The target is a hydrophobin from Hymenoscyphus: MKPIVILTFGIAVVNAQLGRGWCNGGTAGNGGCEANGGHTYCCRQESRPGFRTERLIRTSSQNAAGGTTCWVENIQGQIQCAA

The starting antibody Fv, numbered sequentially along each chain, is: VH: EVKLVESGGGLVQPGGSLKLSCAASGITFSKYGMSWVRQTPEKRLEWVAYINSDGSRTYYPDTVKGRFTISRDNAKNSLYLQMSSLRSEDTAMYYCARLSVRESSGLLFDVWGAGTTVTVSS VL: DIQMTQSPSSLSASLGGKVTITCKASQDIDKNVAWYQHKPGKGPRLLIQYASTLEPDIPSRFTGSGSGRDYSFSISNLEPEDIAIYYCLQNNDWYTFGGGTQLEIK

Predicted starting complex, target first:
């Protein structure tokens, strides 16, 4: 996937279509992924222990405290939405 | 006062085995993940084993995986490292280290013992 | 594995002076870097976590900075007690230490 940033009328739109990532089985988010028909995962750009499921990343997301990072054991990932 | 005291180091032949112990005091041991970290004669530091607070998860770098086993006995406030198939490159000062959460929820070694020496030589 | 390239391997400086040590990660580590001081006969001491946050009771003359792959650690107003080996540590994906920097006071 090629991320495309399109700025129209002061709104930045990030198209994360086909942004491939390697994710765990799910992580706590802020509910935004689920509100849009997806799920919240902890993901990295390379397969690592605990990040073994390849997914198409829809967008970045946050946990309840507004943080963007997550951990699977001692490996940091990013909080992201996918199907 | 948190204190970690390692023991069990010594001289071993290549291919031999050795078990290190670490006694913890001044903390609720069962609340913390623990690790072994070693310093080589060249003064390089290398993480070699991790165990989570209840002992259900262990992790090792490839350099020692399959040869070293970390374990803990929370009733005795003790951490262990069973080393087998020892090689000359395992010669080092071995440290017991406690892990605590820091910013971004990362885990870092915040309390260390003074170490115990392992020498692997023929 | 994330590699940490620490420079220089040794330093010599005058009392009251300032030194800077650098670490370069093989990939972006999102400020997940810590700095340790190690003196003979003792275990290492955590000085700085998350690139720039001082641990409790560490003097403000110790500083850290950086982002992405490039990180720096400085000691100002050098004191004799600062003679030690200093290490960076990445904790983004398990643990990798830099090669260490021996500080001498001349």

All structures and binding effects described here are computed, and none has been measured.

What does heavy Ser105Tyr + heavy Gly106Arg + light Asn91Ser + light Tyr95Ile do to the starting design? The first three residues only graze target Trp71, while light Tyr95, in CDR-L3, lies against target Asn74 and hydrogen-bonds to it.

Result: Predicted affinity decreases sharply, and no reliable pose emerges. Isoleucine cannot make tyrosine's hydrogen bond, and the larger heavy-chain residues may crowd target Trp71, but the four effects cannot be separated.

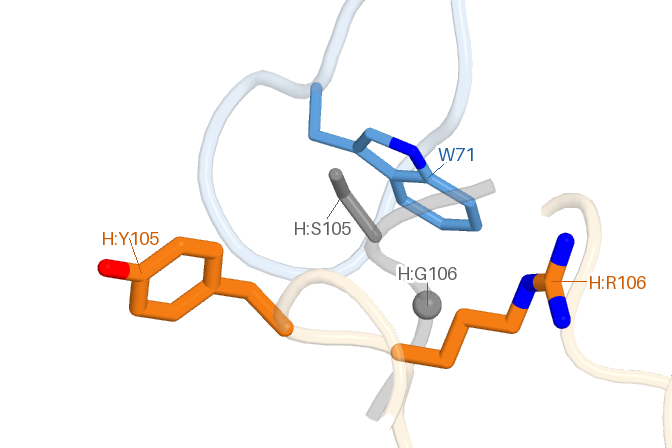
Heavy Ser105Tyr + Gly106Arg overlaid on the earlier pose near target Trp71, with old side chains gray, new ones orange and target residues blue. Only one of the repeated predictions is pictured each time, with dashes for its possible hydrogen bonds; the description keeps to bonds found in a majority of the models.

How does light Asn92Lys + Trp94Tyr fare? In CDR-L3, Asn92 hydrogen-bonds to target Arg44 and Gln76, and also pairs backbones with Gln76. Trp94 pairs backbones with target Asn74 and rests against Asn74 and Ile75.

Result: Predicted binding is greatly reduced, with no dependable placement. Lysine brings positive charge near target Arg44, but this pair alone cannot tell us whether either mutation is harmful by itself.

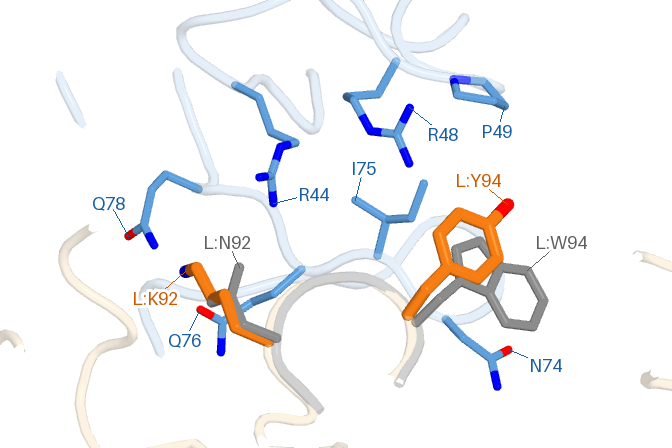
Light Asn92Lys + Trp94Tyr overlaid on the earlier pose, with target Arg44, Asn74, Ile75 and Gln76.

What about heavy Asp54Ala + light Asp30Asn + light Asp93Asn + light Trp94Leu? Heavy Asp54 has no steady contact, and light Asp30 brushes target Thr69, Gln76 and Gln78. Light Asp93 forms salt bridges with target Arg44 and Arg48 and, like light Trp94, rests on target Ile75.

Result: Predicted affinity decreases steeply, and the pose is uncertain. Neutral asparagine cannot form those salt bridges, a plausible cause among several.

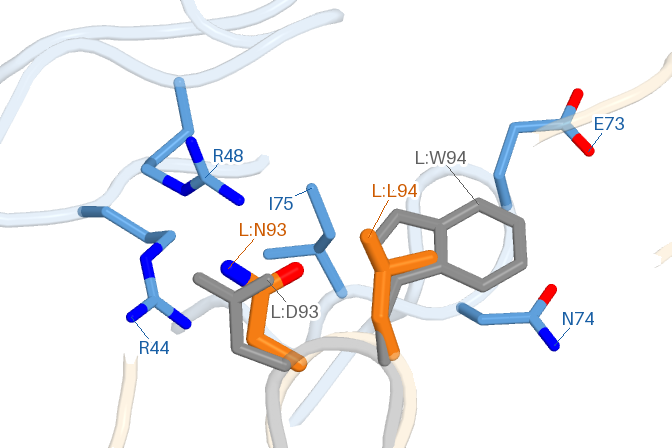
Light Asp93Asn + Trp94Leu overlaid on the earlier pose, with target Arg44, Arg48, Asn74 and Ile75.

What follows from heavy Ser105Asn alone? This CDR-H3 serine just reaches target Trp71.

Result: Predicted binding is improved, and this becomes the running best. The asparagine also just reaches Trp71, while light Tyr95 loses its packing against target Asn74, so the contacts do not explain the gain.

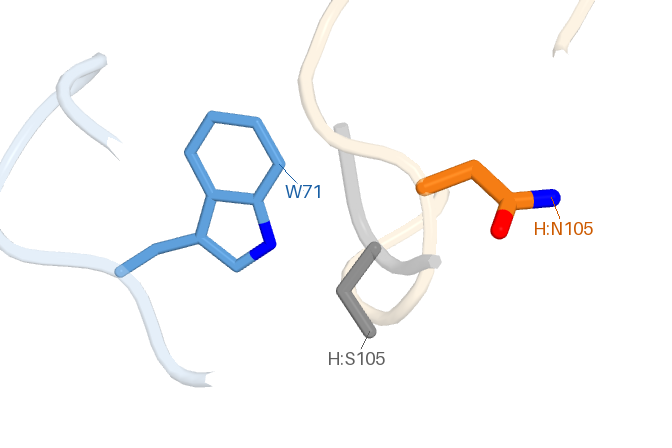
Heavy Ser105Asn beside target Trp71.

Now what happens with heavy Asn105Asp + heavy Leu107Val + light Asn32Phe + light Asn92Lys? The heavy residues skim target Trp71 and Asn74, respectively. Light Asn32, in CDR-L1, lies against Trp71, and both light asparagines hydrogen-bond to target Gln76.

Result: There is a large decrease in predicted affinity, and no trustworthy pose. Phenylalanine has no polar group to offer Gln76, which may contribute, although no mutation is isolated.

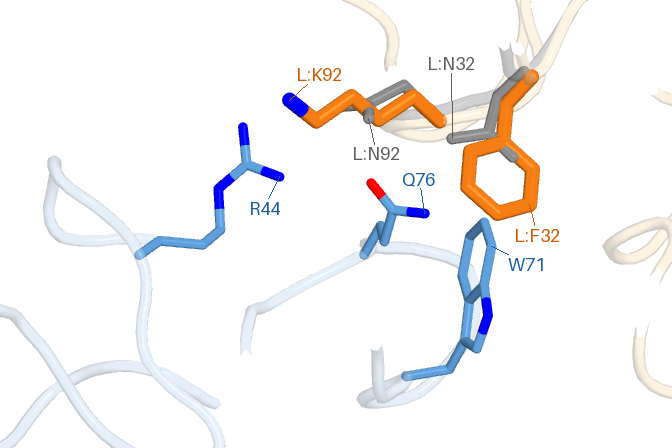
Light Asn32Phe + Asn92Lys overlaid on the earlier pose, with target Arg44, Trp71 and Gln76.

Where does heavy Tyr59Trp + light Tyr95Arg lead? Heavy Tyr59, in CDR-H2, leans on target Glu73, and light Tyr95 hydrogen-bonds to target Asn74.

Result: Predicted binding is strongly reduced, and the complex cannot be placed with confidence. A wider ring or a flexible, charged side chain may fit this target loop less well than tyrosine.

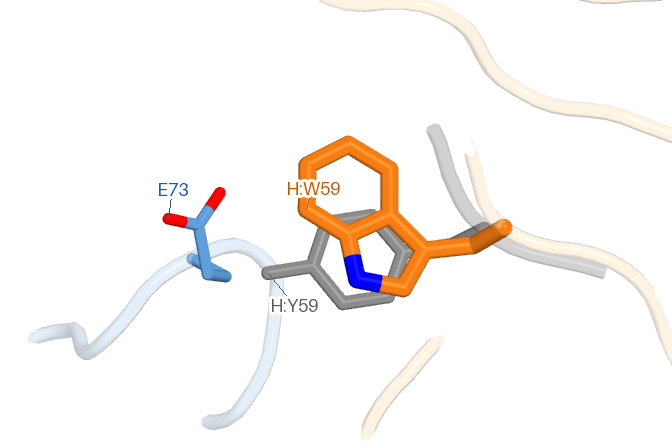
Heavy Tyr59Trp overlaid on the earlier pose near target Glu73.

What is the effect of heavy Gly106Leu? This CDR-H3 glycine makes only glancing contact with target Trp71.

Result: Predicted affinity decreases greatly, with no convincing pose. The loop may need glycine's small size or backbone freedom, which would also fit the earlier loss involving arginine here.

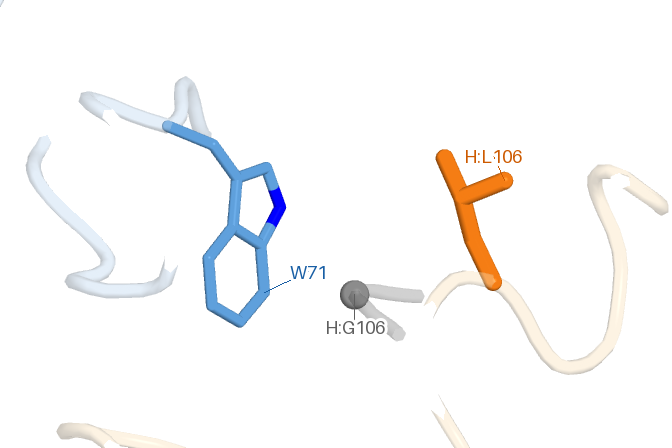
Heavy Gly106Leu overlaid on the earlier pose near target Trp71.

How does light Gln27Val + Asp93Trp compare? Gln27, in CDR-L1, brushes target Arg44 and Glu46. Asp93 bridges target Arg44 and Arg48 and touches Ile75, but also sits near the like charge of Glu46.

Result: Predicted binding is much reduced, leaving the pose unresolved. Any relief from repulsion is probably outweighed by losing two salt bridges, though the valine may matter too.

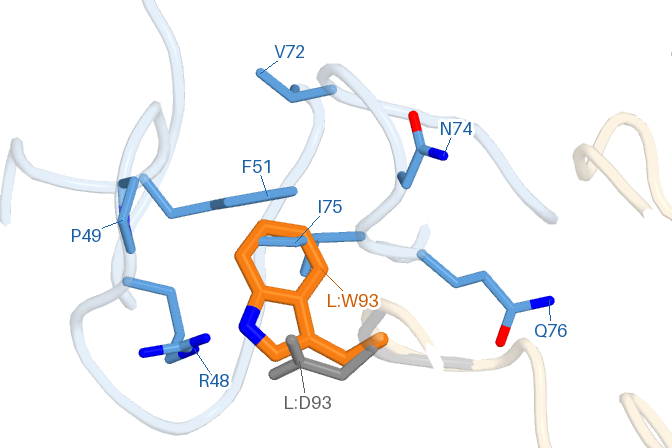
Light Asp93Trp overlaid on the earlier pose, with target Arg48, Pro49, Asn74 and Ile75.

What does heavy Tyr50Thr do? This CDR-H2 tyrosine has only a faint contact with target Asn74.

Result: Predicted affinity decreases markedly, and no pose is well supported. So faint a contact does not explain this; the ring may fill space or brace neighboring loops in a way threonine cannot.

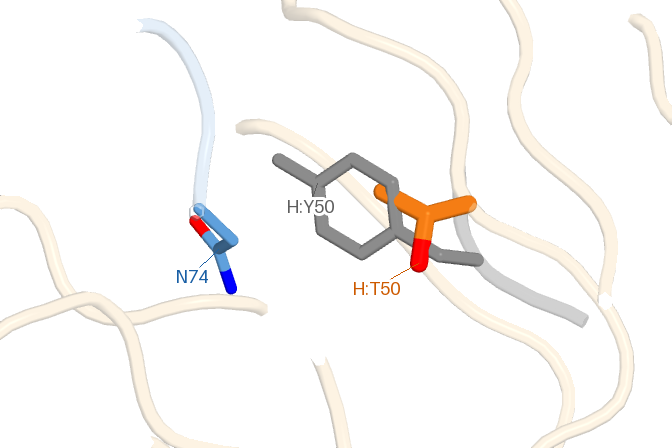
Heavy Tyr50Thr near target Asn74.

And light Asn91Met + Asp93Trp? Asn91 grazes target Trp71, while Asp93 holds its salt bridges to target Arg44 and Arg48.

Result: Predicted binding is heavily reduced, without a credible pose. Tryptophan at 93 has now accompanied large losses with two different partners, which casts suspicion on it.

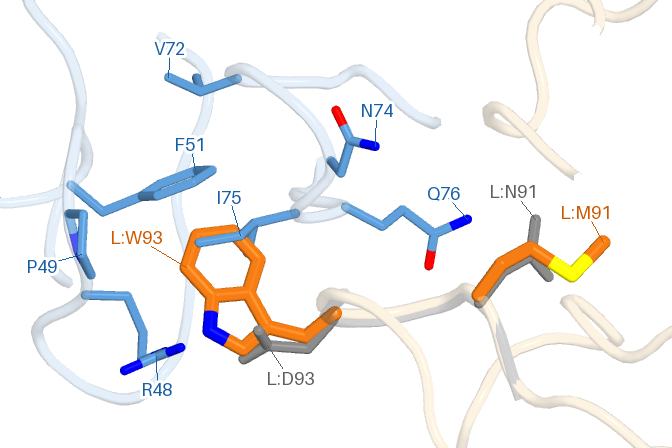
Light Asp93Trp + Asn91Met overlaid on the earlier pose, with target Arg48, Asn74, Ile75 and Gln76.

What comes of heavy Ser104Asn + light Trp94Tyr? In the running best, heavy Ser104 of CDR-H3 only skims target Thr69 and Trp71. Light Trp94 pairs backbones with target Asn74 and lies against Asn74 and Ile75.

Result: Predicted affinity increases, and both mutations join the running best. Heavy Asn104 hydrogen-bonds to Thr69 and makes a backbone hydrogen bond to Trp71, while light Tyr94 keeps the tryptophan's contacts. Heavy Tyr50 now hydrogen-bonds to target Glu73 and rests on Asn74, and heavy Tyr59 shifts from Glu73 to target Pro49. Light Asp93 is no longer close to target Glu46. The longer amide and smaller ring may let the interface settle more snugly, but neither can take the credit alone.

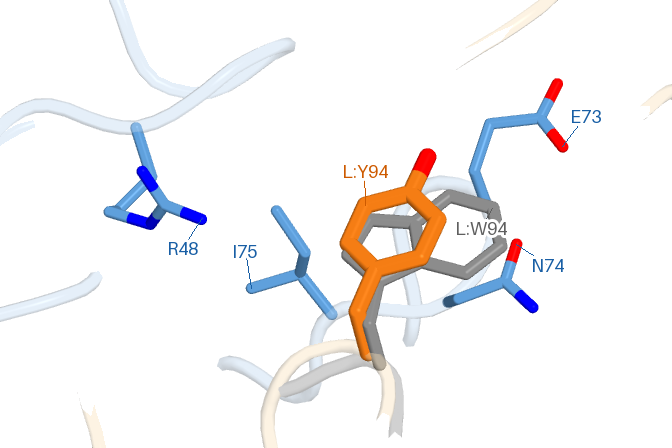
Light Trp94Tyr with target Arg48, Glu73, Asn74 and Ile75.

What happens with heavy Arg57Gln? This CDR-H2 arginine both lies along target Glu73 and forms a salt bridge with it.

Result: Predicted binding is severely reduced, and the pose becomes unreliable. Glutamine is shorter and neutral, so it may replace neither the packing nor the charge pairing.

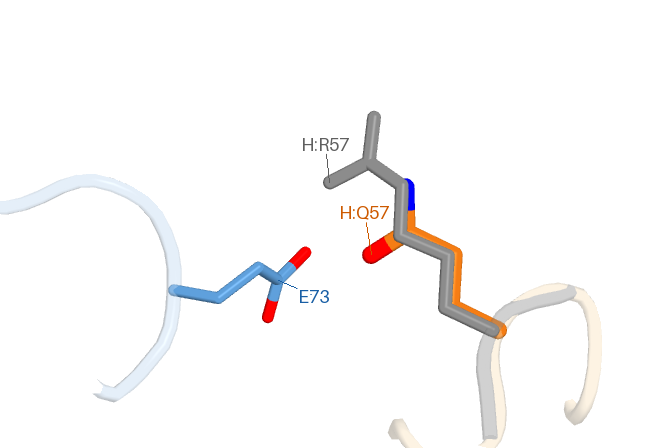
Heavy Arg57Gln overlaid on the earlier pose near target Glu73.

What about heavy Asn105Val? The asparagine sits at the fringe of target Trp71.

Result: Predicted affinity decreases by a wide margin. Valine still grazes Trp71, but neighboring heavy Asn104 loses its hydrogen bonds to target Thr69 and Trp71. Valine branches close to the backbone and may distort a loop shape that serine and asparagine allow.

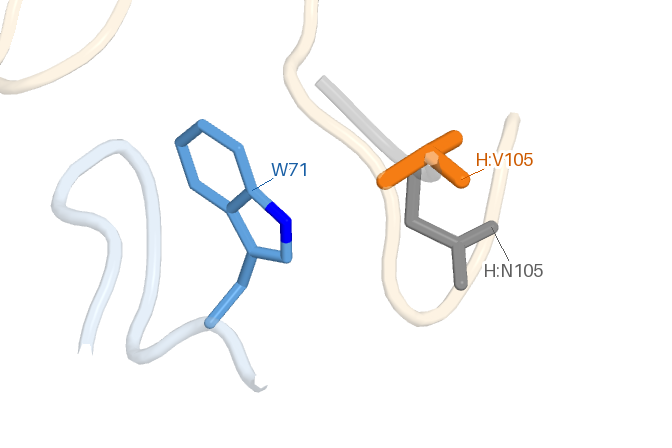
Heavy Asn105Val beside target Trp71.

What does light Asp93Arg do by itself? The aspartate pairs with target Arg44 and Arg48 and touches Ile75.

Result: A large reduction in predicted binding follows, with no settled pose. A positive charge facing two arginines probably turns attraction into repulsion. Together with the asparagine and tryptophan variants, this suggests that the negative charge matters.

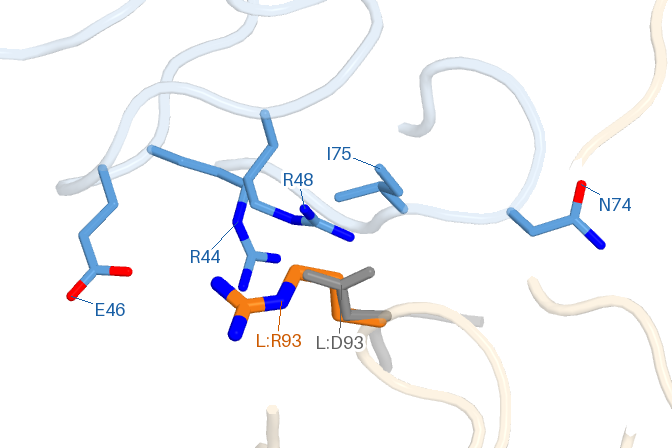
Light Asp93Arg overlaid on the earlier pose, with target Arg44, Glu46, Arg48 and Ile75.

How does heavy Arg57Tyr + heavy Ser100Thr + heavy Glu103Asp + light Asn92Lys fare? Heavy Arg57 packs and pairs charges with target Glu73, while the two CDR-H3 residues have no steady target contact. Light Asn92 hydrogen-bonds to target Arg44 and Gln76 and pairs backbones with Gln76.

Result: Predicted binding is improved, and all four mutations enter the running best. Heavy Tyr57 still lies against Glu73, without a salt bridge, and light Lys92 keeps only the backbone bond to Gln76. Heavy Asn104 loses its bond to target Thr69. These losses do not explain the gain, and no mutation is isolated. A broad ring may supply packing that glutamine at 57 could not, and lysine at 92 is evidently tolerated in this setting despite its earlier showings.

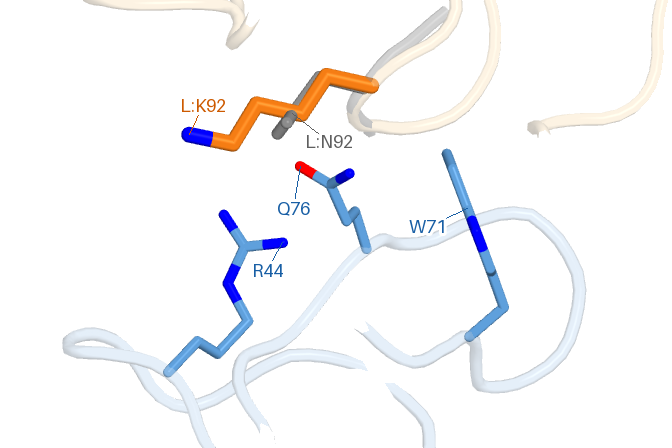
Light Asn92Lys with target Arg44, Trp71 and Gln76.

What results from heavy Asn52Gln + light Asp30Glu? Heavy Asn52, in CDR-H2, brushes target Glu73, and light Asp30, in CDR-L1, now hydrogen-bonds to target Gln76.

Result: Predicted affinity decreases greatly. Heavy Gln52 still brushes Glu73, but light Glu30 loses the hydrogen bond and merely skims target Thr69, Gln76 and Gln78. Its extra methylene may put the carboxylate out of position, though the heavy mutation could share the blame.

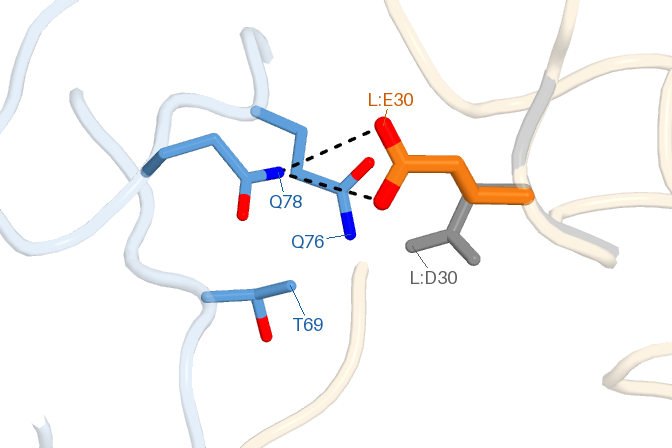
Light Asp30Glu with target Thr69, Gln76 and Gln78.

The best design overall carries heavy Arg57Tyr + Ser100Thr + Glu103Asp + Ser104Asn + Ser105Asn and light Asn92Lys + Trp94Tyr. Its predicted binding is greatly improved over the start, and its modelled interface is moderately confident.

Its sequence is: VH: EVKLVESGGGLVQPGGSLKLSCAASGITFSKYGMSWVRQTPEKRLEWVAYINSDGSYTYYPDTVKGRFTISRDNAKNSLYLQMSSLRSEDTAMYYCARLTVRDNNGLLFDVWGAGTTVTVSS VL: DIQMTQSPSSLSASLGGKVTITCKASQDIDKNVAWYQHKPGKGPRLLIQYASTLEPDIPSRFTGSGSGRDYSFSISNLEPEDIAIYYCLQNKDYYTFGGGTQLEIK

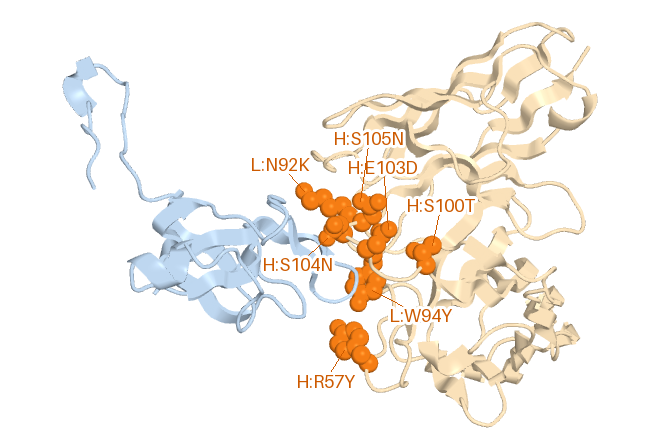
The final complex, with the target pale blue, the binder pale orange and side chains that differ from the start as orange spheres.

What, then, does this target want? The predictions favor an aspartate at light 93, facing target Arg44 and Arg48. On either side, light 92 and 94 pair backbones with target Gln76 and Asn74, with an aromatic ring at 94 covering Asn74 and Ile75. Short polar side chains, light Asp30 and Asn32, also hydrogen-bond to Gln76.

Tyrosines suit the target's loops: heavy 50 and 57 at Glu73, heavy 50 and light 95 at Asn74, and heavy 59 at Arg48 and Pro49. Target Trp71 is held by packing from light Asn32 and heavy Arg102 and by a backbone hydrogen bond from heavy Asn104, with asparagine at heavy 105 and glycine at heavy 106 favored alongside.

The predictions argue against removing or reversing the charge at light 93, putting valine at heavy 105, enlarging heavy 106, shrinking heavy 50 or using glutamine at heavy 57. Lengthening light 30 is also suspect, although it is tested only in combination.